Side-chain swaps in a nanobody designed against a Nocardia DUF4254 protein

The target is a DUF4254 domain-containing protein from Nocardia, possibly a single domain of it.

Target sequence: MKVSSDDVVGSAGSGATRRAEPARLLPGRDLILAAVRGLPHDDHPLLDAAGELAVLHELRERTPLSEAAALERRRTRLMRAIDRWAILAAPVPHAAADEHCETLGGLVDRMAGHSAQAFGALSGAPEAVYYDEWVRLDDLADSYQRLVDDLCAGVCRLPAHTY

Starting nanobody sequence: QVQLQESGGGLVQPGGSLRLSCAASGFTFRKYYMSWVRQAPGEGREWVSDITGKRGITFYADSVKGRFTIARDNVKNTLYLLMDSLKSDDTAVYYCARREGLFGRLLRFFDHWGQGTQVTVSS

Folding the sequences together gives this model.
């Protein structure tokens, strides 16, 4: 759906309120980080899916490889749900928009995986491993934020699903 | 103010069953992951079971797997632990605890605790 300049003129989008606003159609990095850590968050399809991905990564660590197929199918369904939400939530890309190299679902899934490694059932890992996973998660959160900003600005489009 | 109140403990014979309840108030219960933790006489606290907020995904310590069931009622804001096939090793004070996040079976990851309910399994 195209967003007209008249629709954007409203007063709600200016100033310091942006940092304190409730979850938006495409939540920012801090909300996704909270969701993949299992912290409480507002009801939102993308945040709910991100939190469930984190739980699935933890379940996978406790599941024999021979039984992992069901978990992987559910992980794929959550990634697809994130991708469908991104299509509904993001504005139509500009004609000159570049194609991004990965899906939003894939990016969020990687964040959930690193969150599970940094904070999950493997908490007996050496401190250096924990710190390295946290740095990787923080870097992915920056990438996530940049992608969301570009999607909202119409300057990129997401690739076709490859799961 | 966050409150967690356990009930349902008691004396039971080996092989018996008990159902523990934990009434929660002062926070949005369904948004938080919850746990049961127990402490046997002279021992440290031992994690027993977790349950996630909305989907109710459950995790169990190996020592109780197959015998205990964690559940929650997000309408009544109540956490449950159904204990079957009880053994003398299950004798402990059982605590309801709110988790700070998905990950954290170390004590520092539980930000609120109930006062505990005693379970005693003896013949």
């Amino acid at each position: 759906m195209k967003v007209s300049s008249d629709d954007v003129v409203g007063s709600a989008g200016s100033g310091a309120t942006r940092r304190a606003e409730p979850a938006r159609l495409l939540p920012g990095r801090d909300l996704i980080l909270a969701a993949v850590r299992g912290l409480p968050h507002d009801d939102h399809p993308l945040l709910d899916a991100a939190g469930e991905l984190a739980v699935l990564h933890e379940l996978r660590e406790r599941t024999p490889l021979s039984e992992a197929a069901a978990l992987e199918r559910r992980r794929t369904r959550l990634m697809r749900a994130i991708d469908r939400w991104a299509i509904l939530a993001a504005p139509v890309p500009h004609a000159a928009a570049d194609e991004h190299c990965e899906t939003l679902g894939g990016l969020v899934d990687r964040m959930a995986g690193h969150s599970a490694q940094a904070f999950g059932a493997l908490s007996g890992a050496p401190e250096a491993v924990y710190y390295d996973e946290w740095v990787r998660l923080d870097d992915l959160a920056d990438s996530y934020q940049r992608l969301v900003d570009d999607l909202c600005a119409g300057v990129c489009r997401l690739p076709a699903h490859t799961y | 103010q966050v409150q967690l109140q356990e009930s349902g403990g008691g004396l039971v014979q080996p092989g018996g069953s008990l159902r523990l309840s934990c009434a929660a108030s002062g926070f949005t219960f369904r948004k938080y992951y919850m746990s049961w933790v127990r402490q046997a006489p002279g021992e440290g606290r031992e994690w027993v079971s977790d349950i996630t907020g909305k989907r109710g995904i459950t995790f169990y310590a190996d020592s109780v797997k197959g015998r205990f069931t964690i559940a929650r009622d997000n309408v009544k804001n109540t956490l449950y632990l159904l204990m079957d096939s009880l053994k003398s090793d299950d004798t402990a004070v059982y605590y309801c605890a709110r988790r700070e996040g998905l990950f954290g079976r170390l004590l520092r990851f539980f930000d609120h605790w109930g006062q505990g309910t005693q379970v005693t399994v003896s013949s």

The site on the target comprises Val36 and Arg37, the loop from Gly38 to Asp43, a helical surface between Asp48 and Arg62, Arg74, and a helical patch between Ser115 and Ser123. Residues are numbered sequentially along each chain, not by an antibody scheme. Every structure and binding outcome described here is computed rather than measured. Each design is made from, and compared with, the best one so far, called the baseline.

1. Tyr33Leu, in CDR1, is predicted to bind more weakly. The tyrosine lies against target Gly38, and with leucine the model finds no reliable placement for the nanobody. A flat ring may cover the exposed backbone at a glycine better than a branched side chain does.

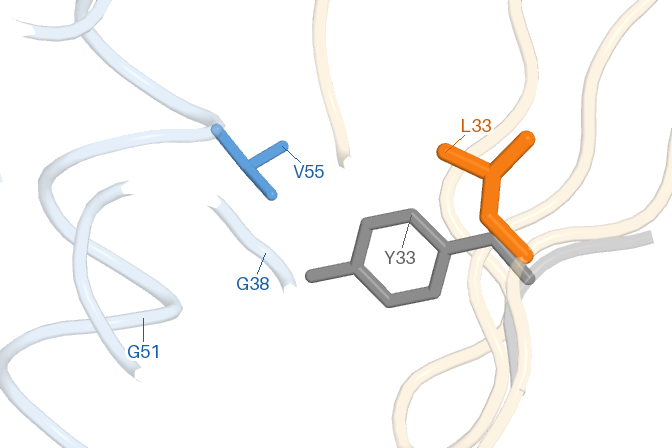
Tyr33Leu with target Gly38, Gly51 and Val55; in close-ups the old side chain is gray, the new one orange and target residues blue. In every panel, a dashed line is a polar contact in that particular model; some don't hold up in repeat predictions, and the text doesn't count them.

2. Phe59Tyr, in CDR2, is predicted to destabilize the complex. The phenylalanine rests on target Val55, Glu58, Leu59 and Arg62, whereas the variant's position is uncertain. The added hydroxyl may be poorly accommodated among these side chains, and Phe59 stays.

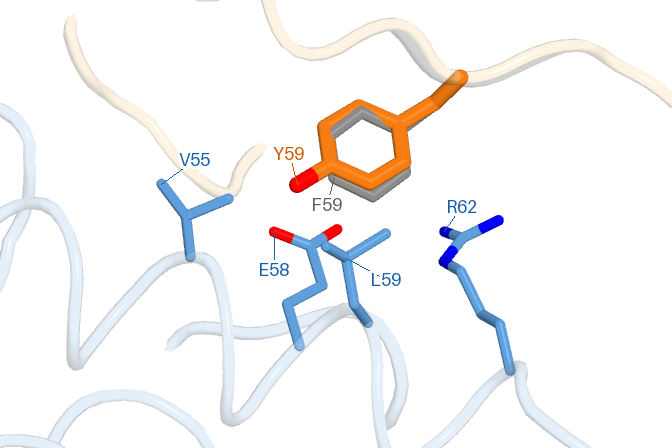
Phe59Tyr laid onto the baseline pose, with target Val55, Glu58, Leu59 and Arg62.

3. With Gly101Ala, in CDR3, the design is less likely to bind, by the model. The glycine only grazes target Arg37, Gly38 and Leu39, yet the variant has no well-defined binding mode. These light contacts do not explain the loss, though the loop may need glycine's small size or backbone freedom.

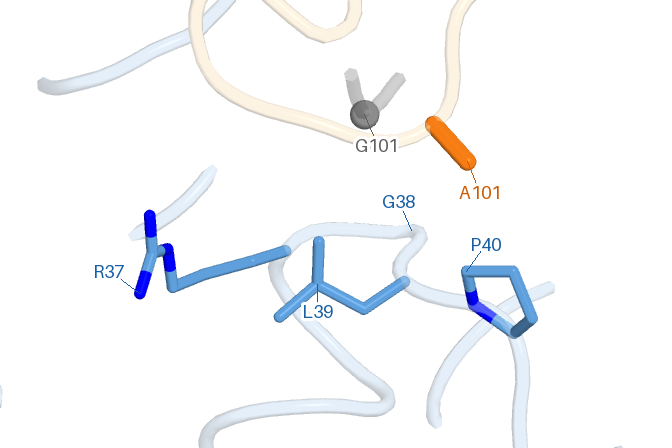
Gly101Ala with target Arg37, Gly38, Leu39 and Pro40.

4. Tyr32Val, in CDR1, lowers predicted affinity. The tyrosine sits against target Pro40, and the valine design cannot be placed with confidence. Aromatic rings pair well with proline, and valine is probably too short to substitute.

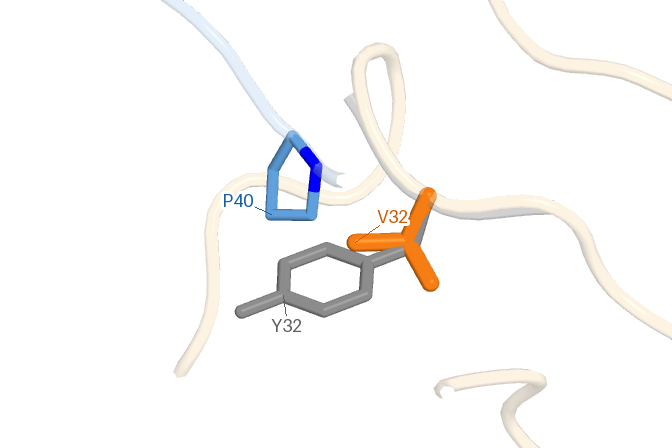
Tyr32Val laid onto the baseline pose, with target Pro40.

5. A design combining Thr52Tyr in CDR2 with Leu102Ile in CDR3 is expected to be a weaker binder. In the baseline, Thr52 touches target Val55, while Leu102 contacts target Ala54 and forms a main-chain hydrogen bond with target Arg37. No dependable pose emerges after the swaps. Extra bulk at 52 or branching near the backbone at 102 could be responsible, but their effects cannot be separated.

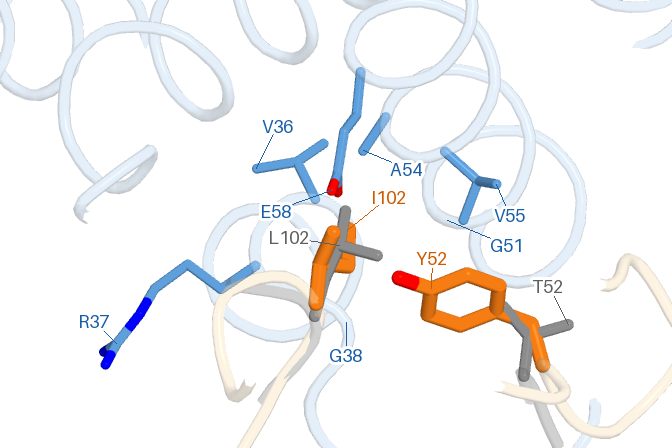
Thr52Tyr and Leu102Ile with target residues including Arg37, Ala54 and Val55.

6. Gly101Asp, in CDR3, is predicted to bind more weakly. Glycine's light contact with target residues 37 to 39 gives way to an uncertain pose. Since neutral alanine also fares poorly, the loss of glycine itself is a likelier cause than the added charge.

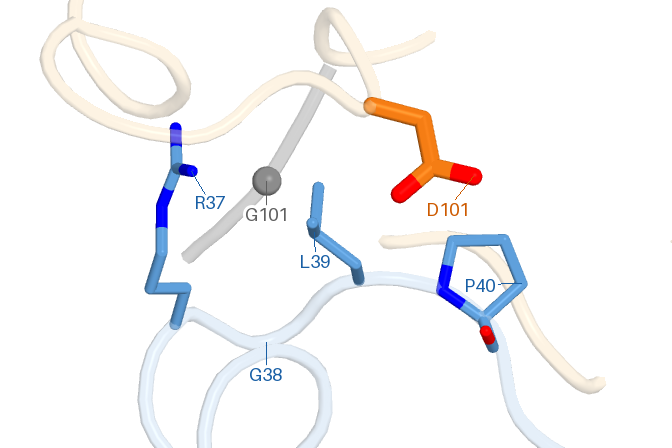
Gly101Asp laid onto the baseline pose, with target Arg37, Gly38, Leu39 and Pro40.

7. For Tyr32Gln, in CDR1, predicted affinity is lower. The ring that covers target Pro40 is removed, and the model settles on no clear arrangement. Neither a small nonpolar side chain nor a longer polar one replaces tyrosine, which suggests that the ring matters. The starting design remains the baseline.

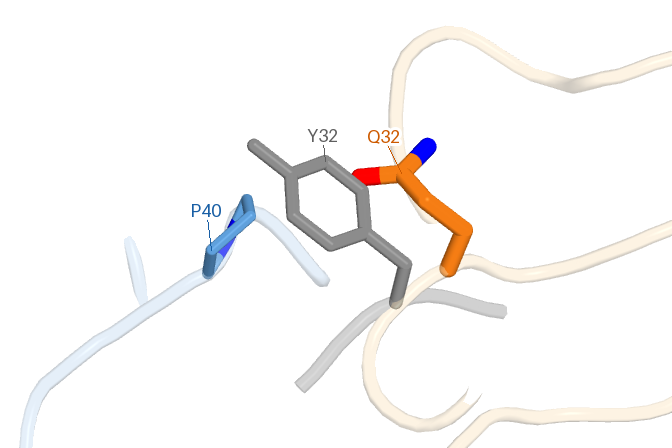
Tyr32Gln with target Pro40.

8. Together, Arg55Ser in CDR2 and Glu100Leu in CDR3 are predicted to stabilize the complex greatly. Arg55 forms a salt bridge with target Glu52 but also lies near the positive target Arg74. Serine keeps contact with Glu52 without either charge interaction, and binder Ile57 trades contact with target Leu59 for Glu52. Residue 100 only brushes target Leu39, before and after. Relief of repulsion at 55 and removal of a charge beside a nonpolar residue at 100 are both plausible, and this design cannot distinguish them. Both swaps enter the baseline.

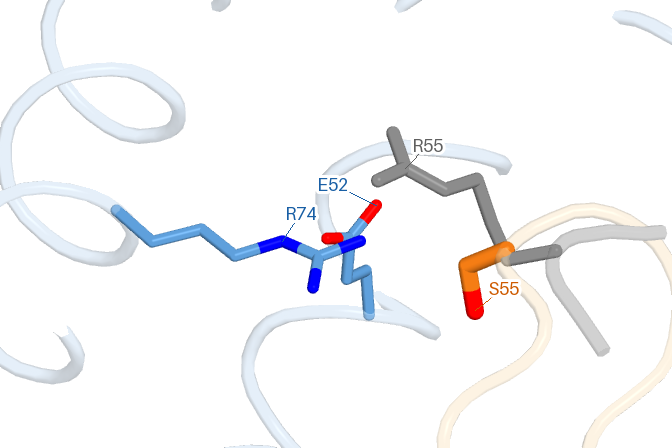
Arg55Ser with target Glu52 and Arg74.

9. Arg30Ser, in CDR1, makes the nanobody less likely to bind, by the model. The arginine forms a salt bridge with target Asp43, whereas serine makes no lasting contact. Binder Ile57 also loses its contact with target Glu52. The acidic loop appears to favor a long, positive partner, and Arg30 is retained.

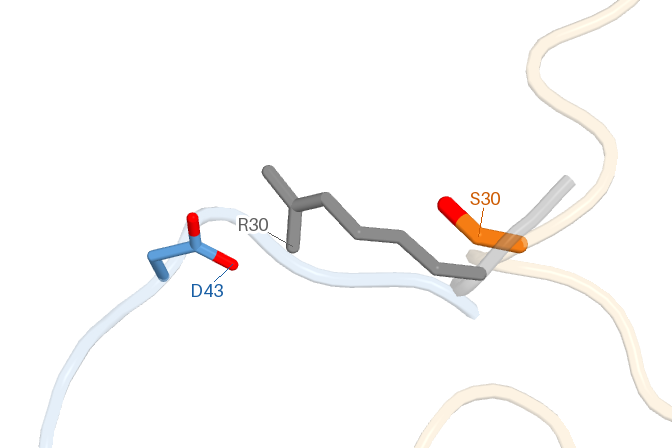
Arg30Ser with target Asp43.

10. Lys54Phe, in CDR2, is expected to be a much weaker binder. The lysine forms salt bridges with both Asp43 and Asp48 of the target, and the variant has no trustworthy pose. A nonpolar ring cannot balance either carboxylate, which probably explains the large loss. The baseline keeps Lys54.

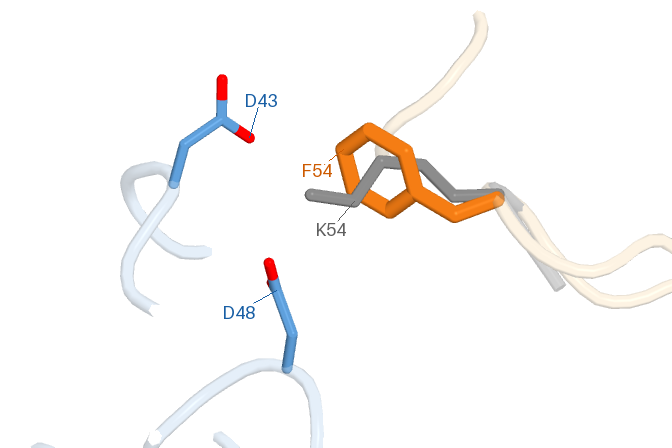
Lys54Phe laid onto the baseline pose, with target Asp43 and Asp48.

11. Arg105Asp, in CDR3, is predicted to bind more tightly. Arg105 pairs with target Glu58 in the starting design, but in the current baseline it merely sits near the like-charged target Arg62. Aspartate just skims target Gly120, so the gain more likely reflects lost repulsion than a new attraction. Nearby, binder Leu102 exchanges contact with target Val55 for Glu58. Binder Phe103 gives up packing against target Glu58 and Phe119 and gains a backbone hydrogen bond to Glu58. The swap is carried forward.

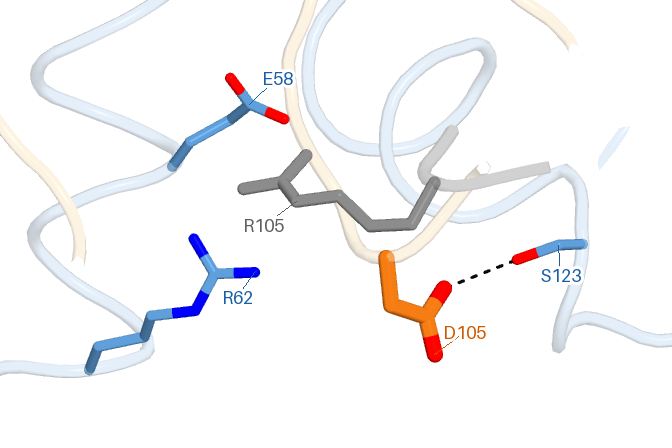
Arg105Asp with target Glu58, Arg62 and Ser123.

12. With Ser55Arg, which restores the original CDR2 residue, predicted affinity is far lower. Both residues touch target Glu52, and arginine regains the salt bridge, while binder Leu102 loses contact with target Glu58. A salt bridge therefore does not guarantee a predicted gain. Arginine's bulk or charge may cost more than the pairing returns, although no close approach to target Arg74 is seen this time. Ser55 stays, and probably contributes to the gain in design 8.

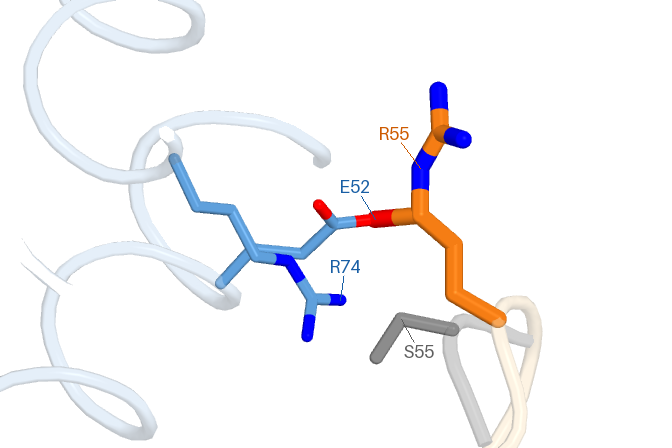
Ser55Arg with target Glu52 and Arg74.

13. Ser55Lys is predicted to destabilize the complex. Lysine touches target Glu52 as serine does, without a salt bridge, so the contacts leave the loss unexplained. Both long, positive side chains fare worse here than serine, which remains in the baseline.

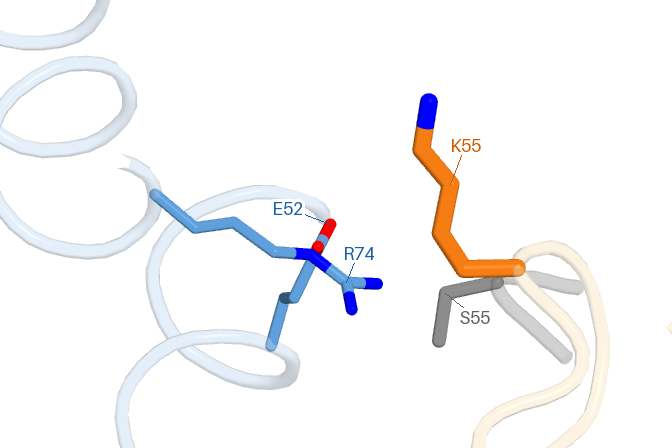
Ser55Lys with target Glu52 and Arg74.

14. Phe103Pro, in CDR3, raises predicted affinity. Proline preserves the contact with target Val55 but loses the backbone hydrogen bond to target Glu58. Elsewhere, the backbone of binder framework residue Tyr60 gains a hydrogen bond to target Arg62, and binder Gly101 forms a main-chain hydrogen bond with target Gly38. Proline restricts the backbone and may hold CDR3 in a shape that fits the site. This design becomes the baseline.

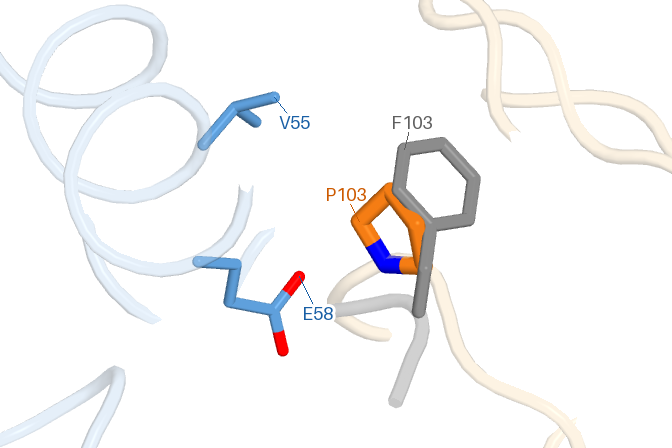
Phe103Pro with target Val55 and Glu58.

15. A design carrying Ile57Tyr in CDR2 and Leu102Asp in CDR3 is much less likely to bind, by the model. Ile57 contacts target Glu52, Val55, Leu56 and Arg74; tyrosine exchanges Arg74 for Leu59 and adds a hydrogen bond to Glu52. Leu102 bonds to the main chain of target Arg37 and nestles among Arg37, Gly38, Ala54, Glu58 and Phe119, whereas aspartate holds no stable contact. The nanobody shifts, bringing its Arg99 against target Phe119 but losing the Tyr60 and Gly101 hydrogen bonds and the contact of Lys31 with target His41. Placing a carboxylate in a partly nonpolar pocket beside Glu58 is a plausible cause, but the swaps are not tested separately. Neither is kept.

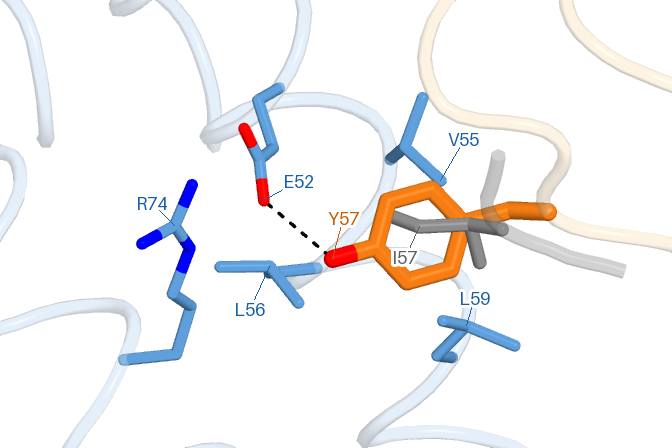
Ile57Tyr with target Glu52, Val55, Leu56, Leu59 and Arg74.

16. Leu102Tyr, in CDR3, is predicted to bind far more weakly. Tyrosine keeps the main-chain bond to target Arg37 and the packing against Arg37, Ala54 and Phe119, but touches Ala116 in place of Gly38 and Glu58. Binder Leu106 gains contact with target Phe119, while the hydrogen bonds from binder Tyr60 and Gly101 disappear. The larger ring may push the neighboring backbone out of position, and Leu102 is retained.

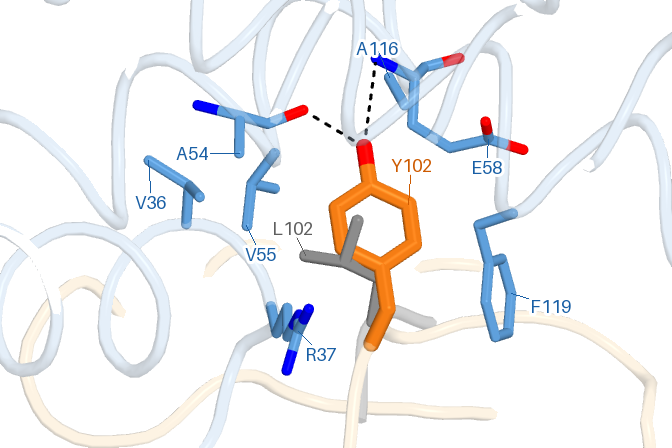
Leu102Tyr with target residues including Arg37, Ala54, Glu58, Ala116 and Phe119.

The best design overall is design 14, which carries Arg55Ser, Glu100Leu, Phe103Pro and Arg105Asp. It is expected to be a much stronger binder than the starting nanobody, and its interface is modelled with confidence.

Final sequence: QVQLQESGGGLVQPGGSLRLSCAASGFTFRKYYMSWVRQAPGEGREWVSDITGKSGITFYADSVKGRFTIARDNVKNTLYLLMDSLKSDDTAVYYCARRLGLPGDLLRFFDHWGQGTQVTVSS

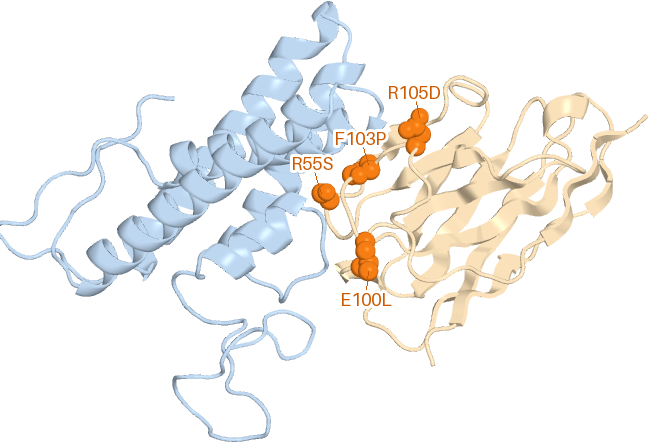
The whole final complex, with the target pale blue, the binder pale orange and the side chains that differ from the start as orange spheres.

Against this target, the predictions favor positive side chains facing the acidic patch of Asp42, Asp43 and Asp48. Binder Lys54 matters especially, Arg30 also contributes, and the untested Lys31 pairs with Asp42. They also favor aromatic rings at binder positions 32 and 33, over target Pro40 and Gly38, and phenylalanine at 59, which joins Ile57 on the helix around target Val55. In CDR3, the preferred combination is glycine at 101, a medium-sized nonpolar leucine at 102 and proline at 103, with main-chain hydrogen bonds to target Arg37 and Gly38. In the final model, binder Leu100 covers target Leu39 and Pro40, and binder Leu106 and Phe109 cover the patch around target Leu122, though their individual contributions are untested.

The predictions disfavor long, positive side chains at binder position 55, where serine does better, and arginine at 105, near target Arg62. They also argue against replacing Gly101, adding a hydroxyl at 59 or putting a bulky tyrosine at 102.